# Reshaping a minibinder against a glutaredoxin family protein

The target, a glutaredoxin family protein from Candidatus Endolissoclinum faulkneri: MEVNMTEIVFYHLTSVTVNKALSRLLGKTLAAGERAVVLLASPQKVQALDYHLWVYDEKSWLPHGAQQYDKANLQPIWLTHRNENPNGARFLFLVERQKAFEFTSFKRVFDLFDGDNYNSIAAARVRWKLARDAGHALTCWRQKNGGSWAKIA

The starting 92-residue minibinder: MSESLEKLKEELKKLVKEYNVSDLSDEEIEENLKEIKEIVKSYNPDDSEEKEEKAYKILHKLILIKDPEDYAKYAKVFIKGKRLIREAMKKQ

A model of the two together, with the target as the first chain:
């Protein structure tokens, strides 16, 4: 039997907001034909990201749902504060220190953390070590001062 | 003014029906378009982003994309709908 190996990509954020980085990665996710779940720390953070995605760029569109009424199974992007996958996504986005209890059902996990926050970096290193010890394929990207990305692991 | 709002509703209806991406009945489509029209009618610069969010959420229900492969095909439709709404709001 083949064991599904989840790939985990860490994003060390330094010069753009997490919301801006997330918006760009979600656009690439949809362009690649994939569905996503975005896991946030609280209902308030879910609401804030939901608002941001609707109004941030009049020249773009990221179709998504977050509310009970949004028929989650029909949404290509689902925003939540609970460990759930109601839209059948293969990509999971972890926003700032979130842990998914059962992320191994996802093809790829995006771990976005604040690279200017000492405790955020320390917490990300713990998540990195645990994932490495479990045998996952790991990549880390650090955002340079100019906004481009450099692979650092 | 009411002609501009009815023109907006008709343009959005054309987009929704032409692309046929919604499982909604004709009556449900009409009720949702009427709701967008009322939001635009009530537009105020002080709460413009709140009104935009509400209207765009309704438009999303009308142009629902289930499969990500359809994203590139229908994103232009949604963006056109957003622009029509935004332009109609500016004229209030």
């Amino acid at each position: 039997m083949e064991v599904n190996m989840t790939e985990i990509v860490f994003y060390h954020l330094t010069s753009v907001t997490v919301n801006k980085a997330l918006s760009r990665l979600l656009g690439k996710t949809l362009a690649a034909g994939e569905r996503a779940v975005v896991l946030l720390a609280s209902p308030q953070k879910v609401q804030a990201l939901d608002y941001h995605l609707w109004v941030y760029d009049e020249k773009s569109w990221l179709p998504h749902g977050a509310q009970q009424y949004d028929k989650a199974n029909l949404q290509p992007i689902w925003l939540t504060h609970r460990n759930e996958n109601p839209n059948g996504a293969r990509f999971l986005f972890l926003v700032e220190r979130q842990k998914a209890f059962e992320f191994t059902s996802f093809k790829r996990v995006f771990d976005l953390f604040d690279g200017d926050n000492y405790n955020s970096i320390a917490a990300a290193r713990v998540r990195w070590k645990l994932a490495r010890d479990a045998g996952h394929a790991l990549t880390c990207w650090r955002q340079k001062n100019g906004g481009s990305w450099a692979k650092i692991a | 003014m009411s002609e501009s709002l009815e023109k907006l509703k008709e343009e959005l209806k054309k987009l929704v029906k032409e692309y046929n991406v919604s499982d909604l009945s004709d009556e449900e489509i009409e009720e949702n378009l009427k709701e967008i029209k009322e939001i635009v009618k009530s537009y105020n610069p002080d709460d413009s982003e709140e009104k935009e969010e509400k209207a765009y959420k309704i438009l999303h229900k009308l142009i629902l994309i289930k499969d990500p492969e359809d994203y590139a095909k229908y994103a232009k439709v949604f963006i056109k709908g957003k622009r029509l709404i935004r332009e109609a709001m500016k004229k209030q």

The site centered on the target's Trp54, in a helix, and Trp61 and Pro63, in the following loop, with the acidic Asp50 and Glu58 nearby. The binder covered it with helices 3 and 4 and their connecting loop. All structures and outcomes here were computed, so read every binding effect as a prediction.

Each mutant was made from, and compared with, the best design so far, called the working design. Residues belong to the binder unless assigned to the target.

## H60R and I79V

In a word, the prediction for H60R with I79V was worse, and by a wide margin. His60, in helix 3, had rested against target Trp54 and Pro63 and hydrogen-bonded to target Gln75. Ile79, in helix 4, had touched target Lys59 and Ser60. The mutant could not be placed reliably on the target, leaving neither replacement individually to blame.

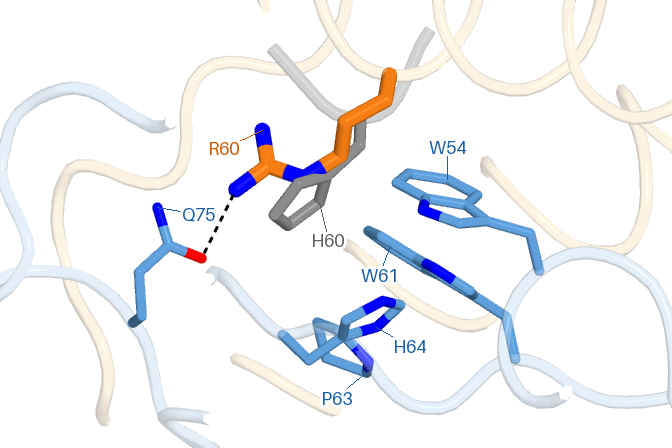
H60R near target Trp54, Trp61 and Gln75, with the old side chain gray, the new one orange and target residues blue. In every panel, a dashed line is a polar contact in that particular model; the text goes by what most predictions agree on, which may be fewer bonds.

## E52K

The E52K mutant was predicted to bind better than the working design. Glu52, in helix 3, had no lasting partner, whereas lysine formed a salt bridge with target Glu58. Reversing the charge probably suited this acidic neighbor. E52K was carried forward.

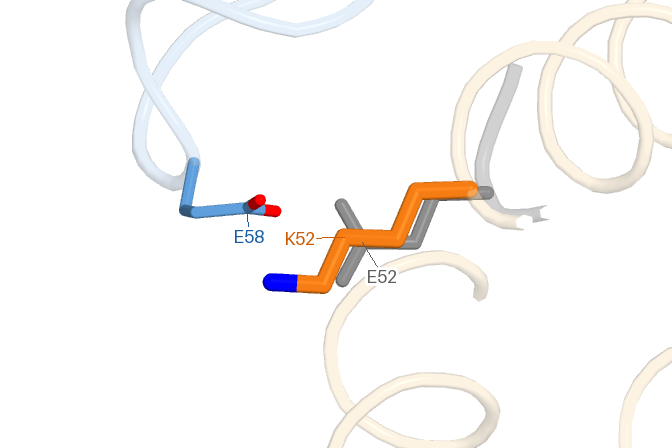
E52K beside target Glu58.

## E49M, K52R and K82E

Together, E49M, K52R and K82E were computed to be highly unfavorable for binding. Glu49 had lain against target Tyr51 and Val55, while Lys82, in helix 4, had hydrogen-bonded to the backbone of target Asp57 and Ser60. No dependable complex emerged. Arginine kept the charge at 52, but glutamate at 82 could not donate those bonds and may have been repelled by the acidic loop.

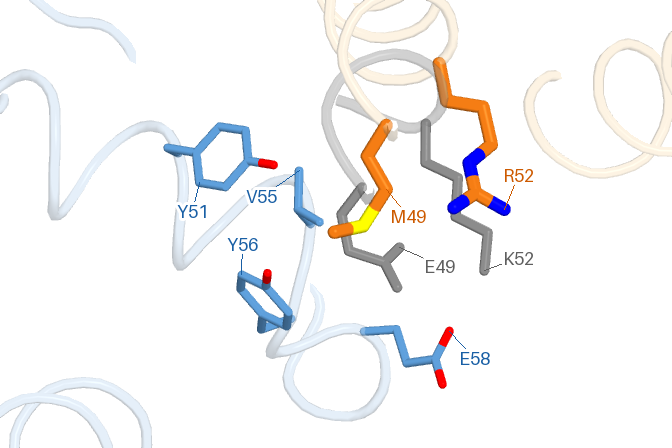
E49M and K52R near target Tyr51, Val55 and Glu58.

## Y56L, P68F and F78L

Swapped into the working design, Y56L, P68F and F78L severely impaired predicted binding. Tyr56 had contacted target Trp54 and Glu58, Pro68 had touched target Arg35, and Phe78 had leaned on both target tryptophans. The mutant's position was too uncertain to read, though removing two aromatic rings from around target Trp54 was a plausible cause.

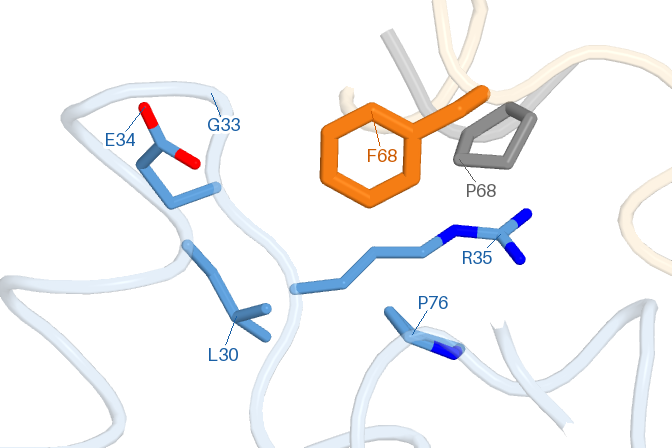
P68F near target Leu30, Arg35 and Pro76.

## E49K, H60Q and L64R

In the models, E49K, H60Q and L64R appeared to compromise binding badly. Lys49 kept only its contact with target Tyr51, and Gln60 only that with target Trp54. In the binder's loop, Arg64 traded packing on target Leu74 for a salt bridge with target Asp70. That bridge apparently could not offset the thinner packing.

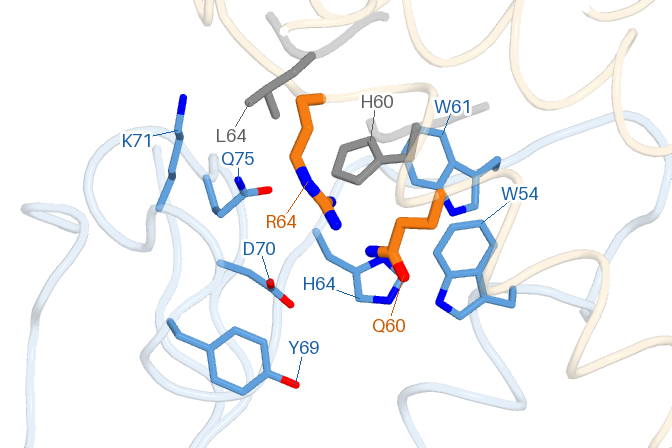
H60Q and L64R near target Trp54, Asp70 and Gln75.

## H60N, I79H and K82R

The predicted verdict on H60N, I79H and K82R was much worse. Asn60 hydrogen-bonded to target Trp61 but lost target Pro63 and Gln75, perhaps for lack of reach. His79 shifted from target Lys59 toward Trp61, and Arg82 exchanged a backbone bond to target Asp57 for one to Glu58. The Lys52 salt bridge also disappeared.

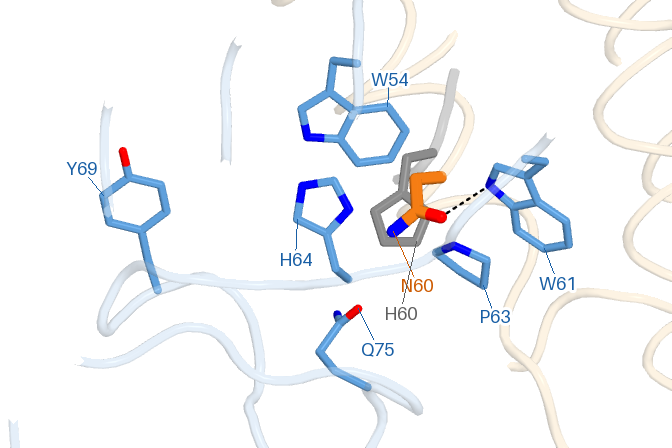
H60N near target Trp54, Trp61, Pro63 and Gln75.

## K57R and H60Q

With K57R and H60Q, the mutant was expected to be a better binder than the working design. In helix 3, Arg57 preserved lysine's salt bridge to target Asp50 and its packing on target Trp54. Gln60 kept histidine's partners and added hydrogen bonds to target Trp61 and the backbone of target His64.

Glutamine's amide can both donate and accept hydrogen bonds, which may suit this spot. Still, H60Q had fared poorly in other company, and neither replacement was tested alone. Both were carried forward.

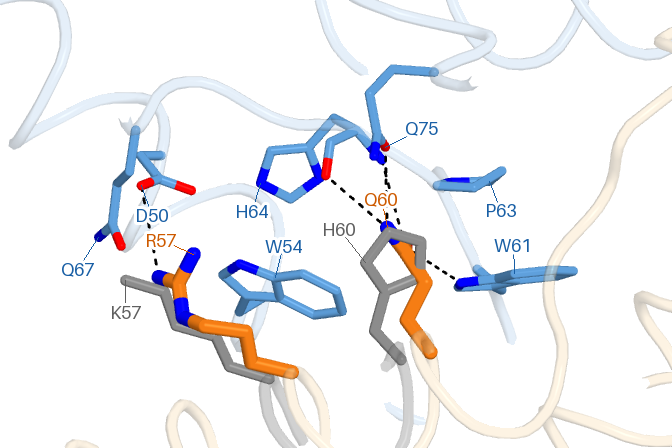
H60Q and K57R near target Asp50, Trp54, Trp61 and His64.

## Y56H and K82L

Y56H with K82L was strongly unfavorable for modeled binding. Histidine was shorter than the tyrosine that had hydrogen-bonded to target Glu58, and leucine could not supply lysine's bonds to the target backbone. Either loss might have mattered, but no trustworthy arrangement was found.

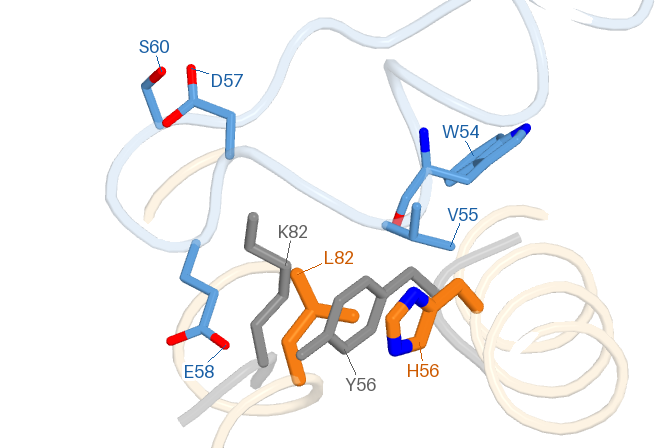
Y56H and K82L near target Trp54, Asp57, Glu58 and Ser60.

## P68L

Introduced alone, P68L sharply weakened predicted binding. Pro68, at the start of helix 4, had touched target Gly33, while leucine met target Pro76 instead. The distant Glu49 lost its backbone hydrogen bond with target Tyr51, suggesting that the whole binder had shifted.

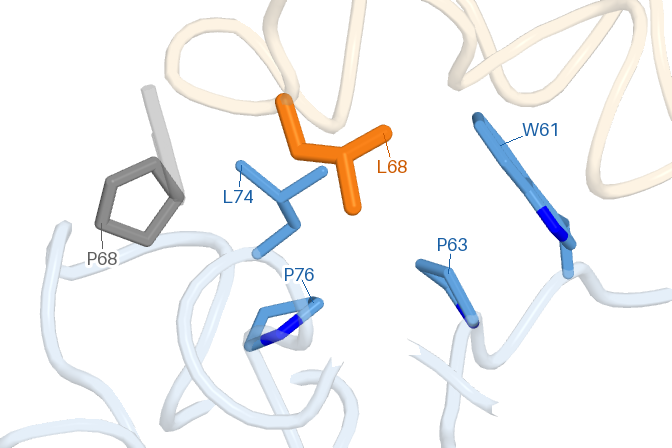
P68L near target Trp61, Leu74 and Pro76, with the old binder overlaid on the new pose.

## L64M and Y71M

By computation, L64M with Y71M appeared to damage binding greatly. Met64 reached target Leu74, which leucine had only grazed in this working design. In helix 4, Tyr71 had packed against target Leu30, Trp61 and Pro63 and hydrogen-bonded to the Trp61 backbone. Methionine kept only the Pro63 contact, making the missing ring and hydroxyl the likelier cause.

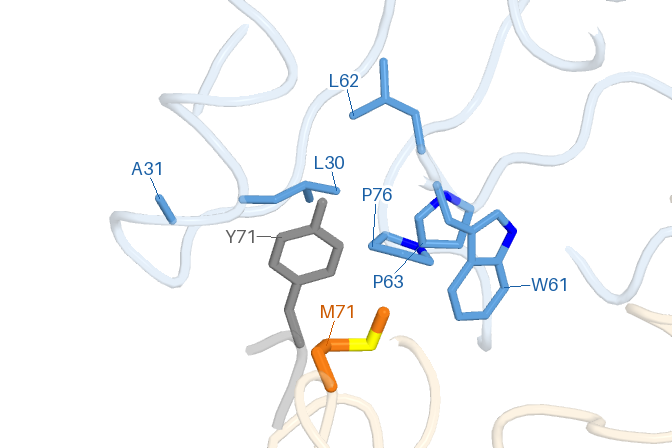
Y71M near target Leu30, Trp61 and Pro63.

## E53A, I65V and Y74K

One word summed up the prediction for E53A, I65V and Y74K: better. Ala53 gave up target Tyr51 but stayed against Trp54, and it removed a negative charge that had started out near target Asp50. In the loop, Val65 added target Pro76 to isoleucine's partners, Trp61 and Pro63. Lys74, like tyrosine, merely brushed target Trp61. Less repulsion or a snugger loop could explain the gain, and all three were carried forward.

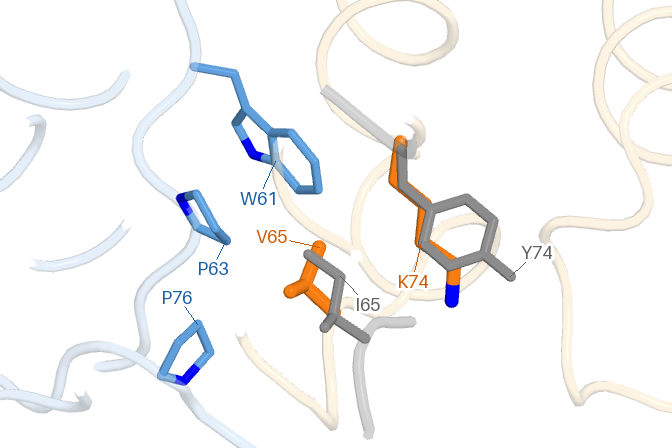
I65V and Y74K near target Trp61, Pro63 and Pro76.

## A53G and V65L

The A53G and V65L mutant was modeled as a worse binder than the working design. Without a methyl group, Gly53 hardly reached target Trp54, and glycine also tends to loosen helices. Leu65 kept valine's partners, but neighboring Lys66 lost its backbone bond with target Arg35 and its contact with target Leu74.

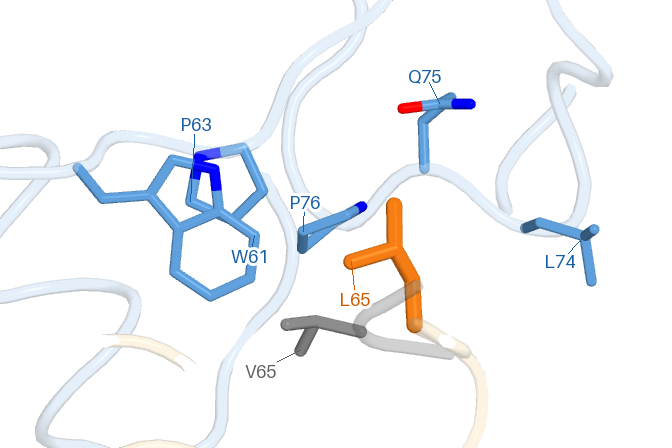
V65L near target Trp61, Pro63 and Pro76.

## Y56F, Q60E and P68N

Y56F, Q60E and P68N were predicted to be very unfavorable as a set. Phe56, lacking a hydroxyl, stayed on target Trp54 but lost target Glu58, as did Lys52. Asn68 found no steady partner. Glu60 kept glutamine's contacts, although burying a charge among them may have been costly.

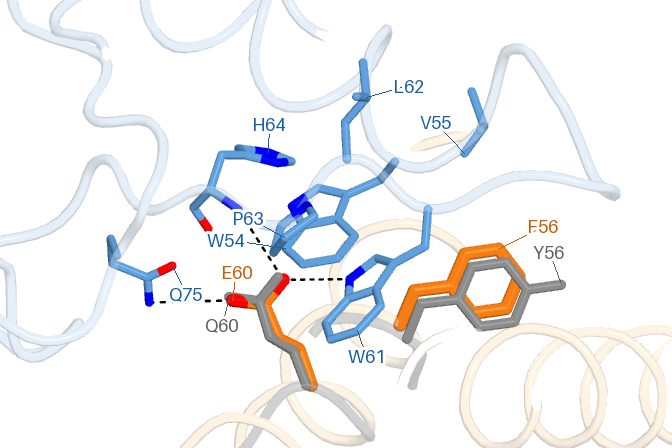
Q60E and Y56F near target Trp54, Trp61 and Gln75.

## F78L

Placed in the working design, F78L greatly reduced predicted binding. Phenylalanine had spanned target Trp54 and Trp61, but leucine reached only Trp61, and Val65 lost target Trp61 and Pro76. This single replacement suggested that the broad ring was needed, consistent with the earlier mutant containing F78L.

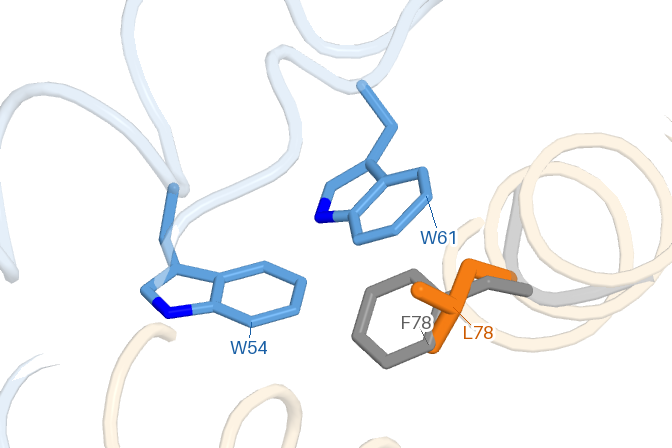
F78L near target Trp54 and Trp61, with the old binder overlaid on the new pose.

## L64K

According to the models, L64K appeared roughly neutral. Lysine abandoned target Leu74 and the Lys52 salt bridge lapsed, while Ala53, Arg57 and Lys74 picked up contacts. Leucine's packing therefore seemed dispensable, but the working design was left unchanged.

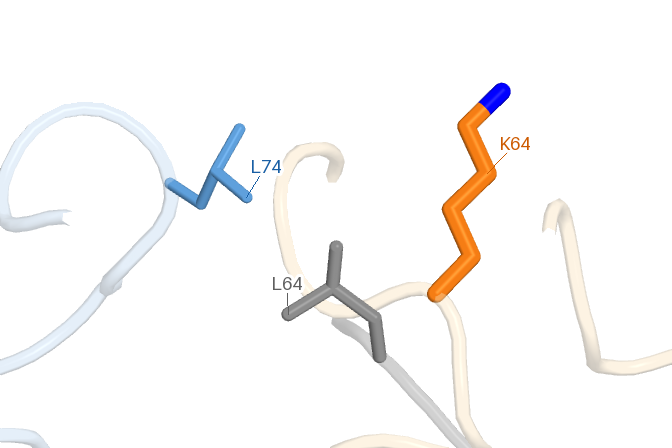
L64K beside target Leu74.

## S42D, P45E and P68L

The forecast for S42D, P45E and P68L was, in a word, neutral. Position 42, in helix 2, and position 45, in a loop, had no steady target contact before or after. Leu68 now nestled against target Leu30, Gly33, Glu34 and Pro76, while Val65 and Lys66 lost some packing. The contacts did not settle why P68L was tolerated here after its earlier penalty, since the rest of the binder also differed. The replacements were not kept.

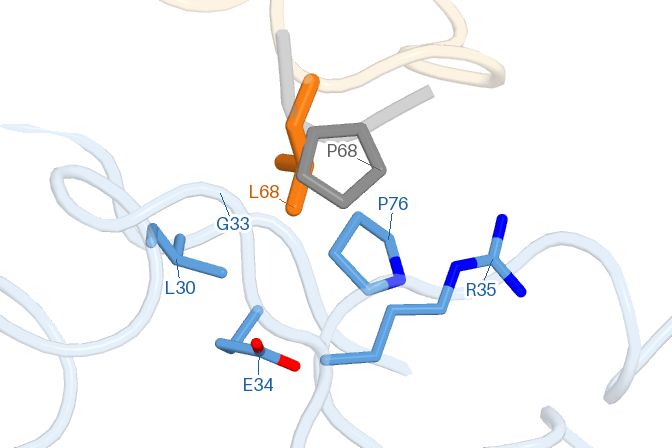
P68L near target Leu30, Gly33, Glu34 and Pro76.

## The final design

The best design overall carried E52K, E53A, K57R, H60Q, I65V and Y74K. It was predicted to bind far better than the start, with a confidently modeled interface.

Its sequence: MSESLEKLKEELKKLVKEYNVSDLSDEEIEENLKEIKEIVKSYNPDDSEEKKAKAYRILQKLILVKDPEDYAKKAKVFIKGKRLIREAMKKQ

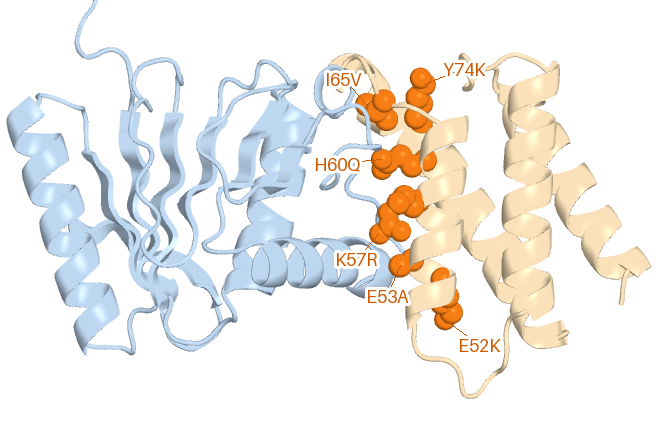
The final complex, with the target pale blue, the binder pale orange and the changed side chains as orange spheres.

## What this target wants

The predictions favor aromatic cover for the target's Trp54 and Trp61. The clearest case is Phe78. Tyr56 and Tyr71 add both rings and hydrogen bonds, though they were replaced only in combinations.

Around that core, the models favor positive side chains: Lys52 and Arg86 toward target Glu58, Arg57 toward target Asp50, and Lys82 toward the target's loop backbone. They also favor, within the combinations tested, a neutral glutamine at 60, a small alanine at 53 and a compact valine at 65.

The predictions argue against shrinking the aromatic residues, and more tentatively against glycine at 53, a charge at 60 or replacing Lys82. Position 64 tolerates lysine, while leucine at 68 is a risk that seems to depend on the rest of the binder.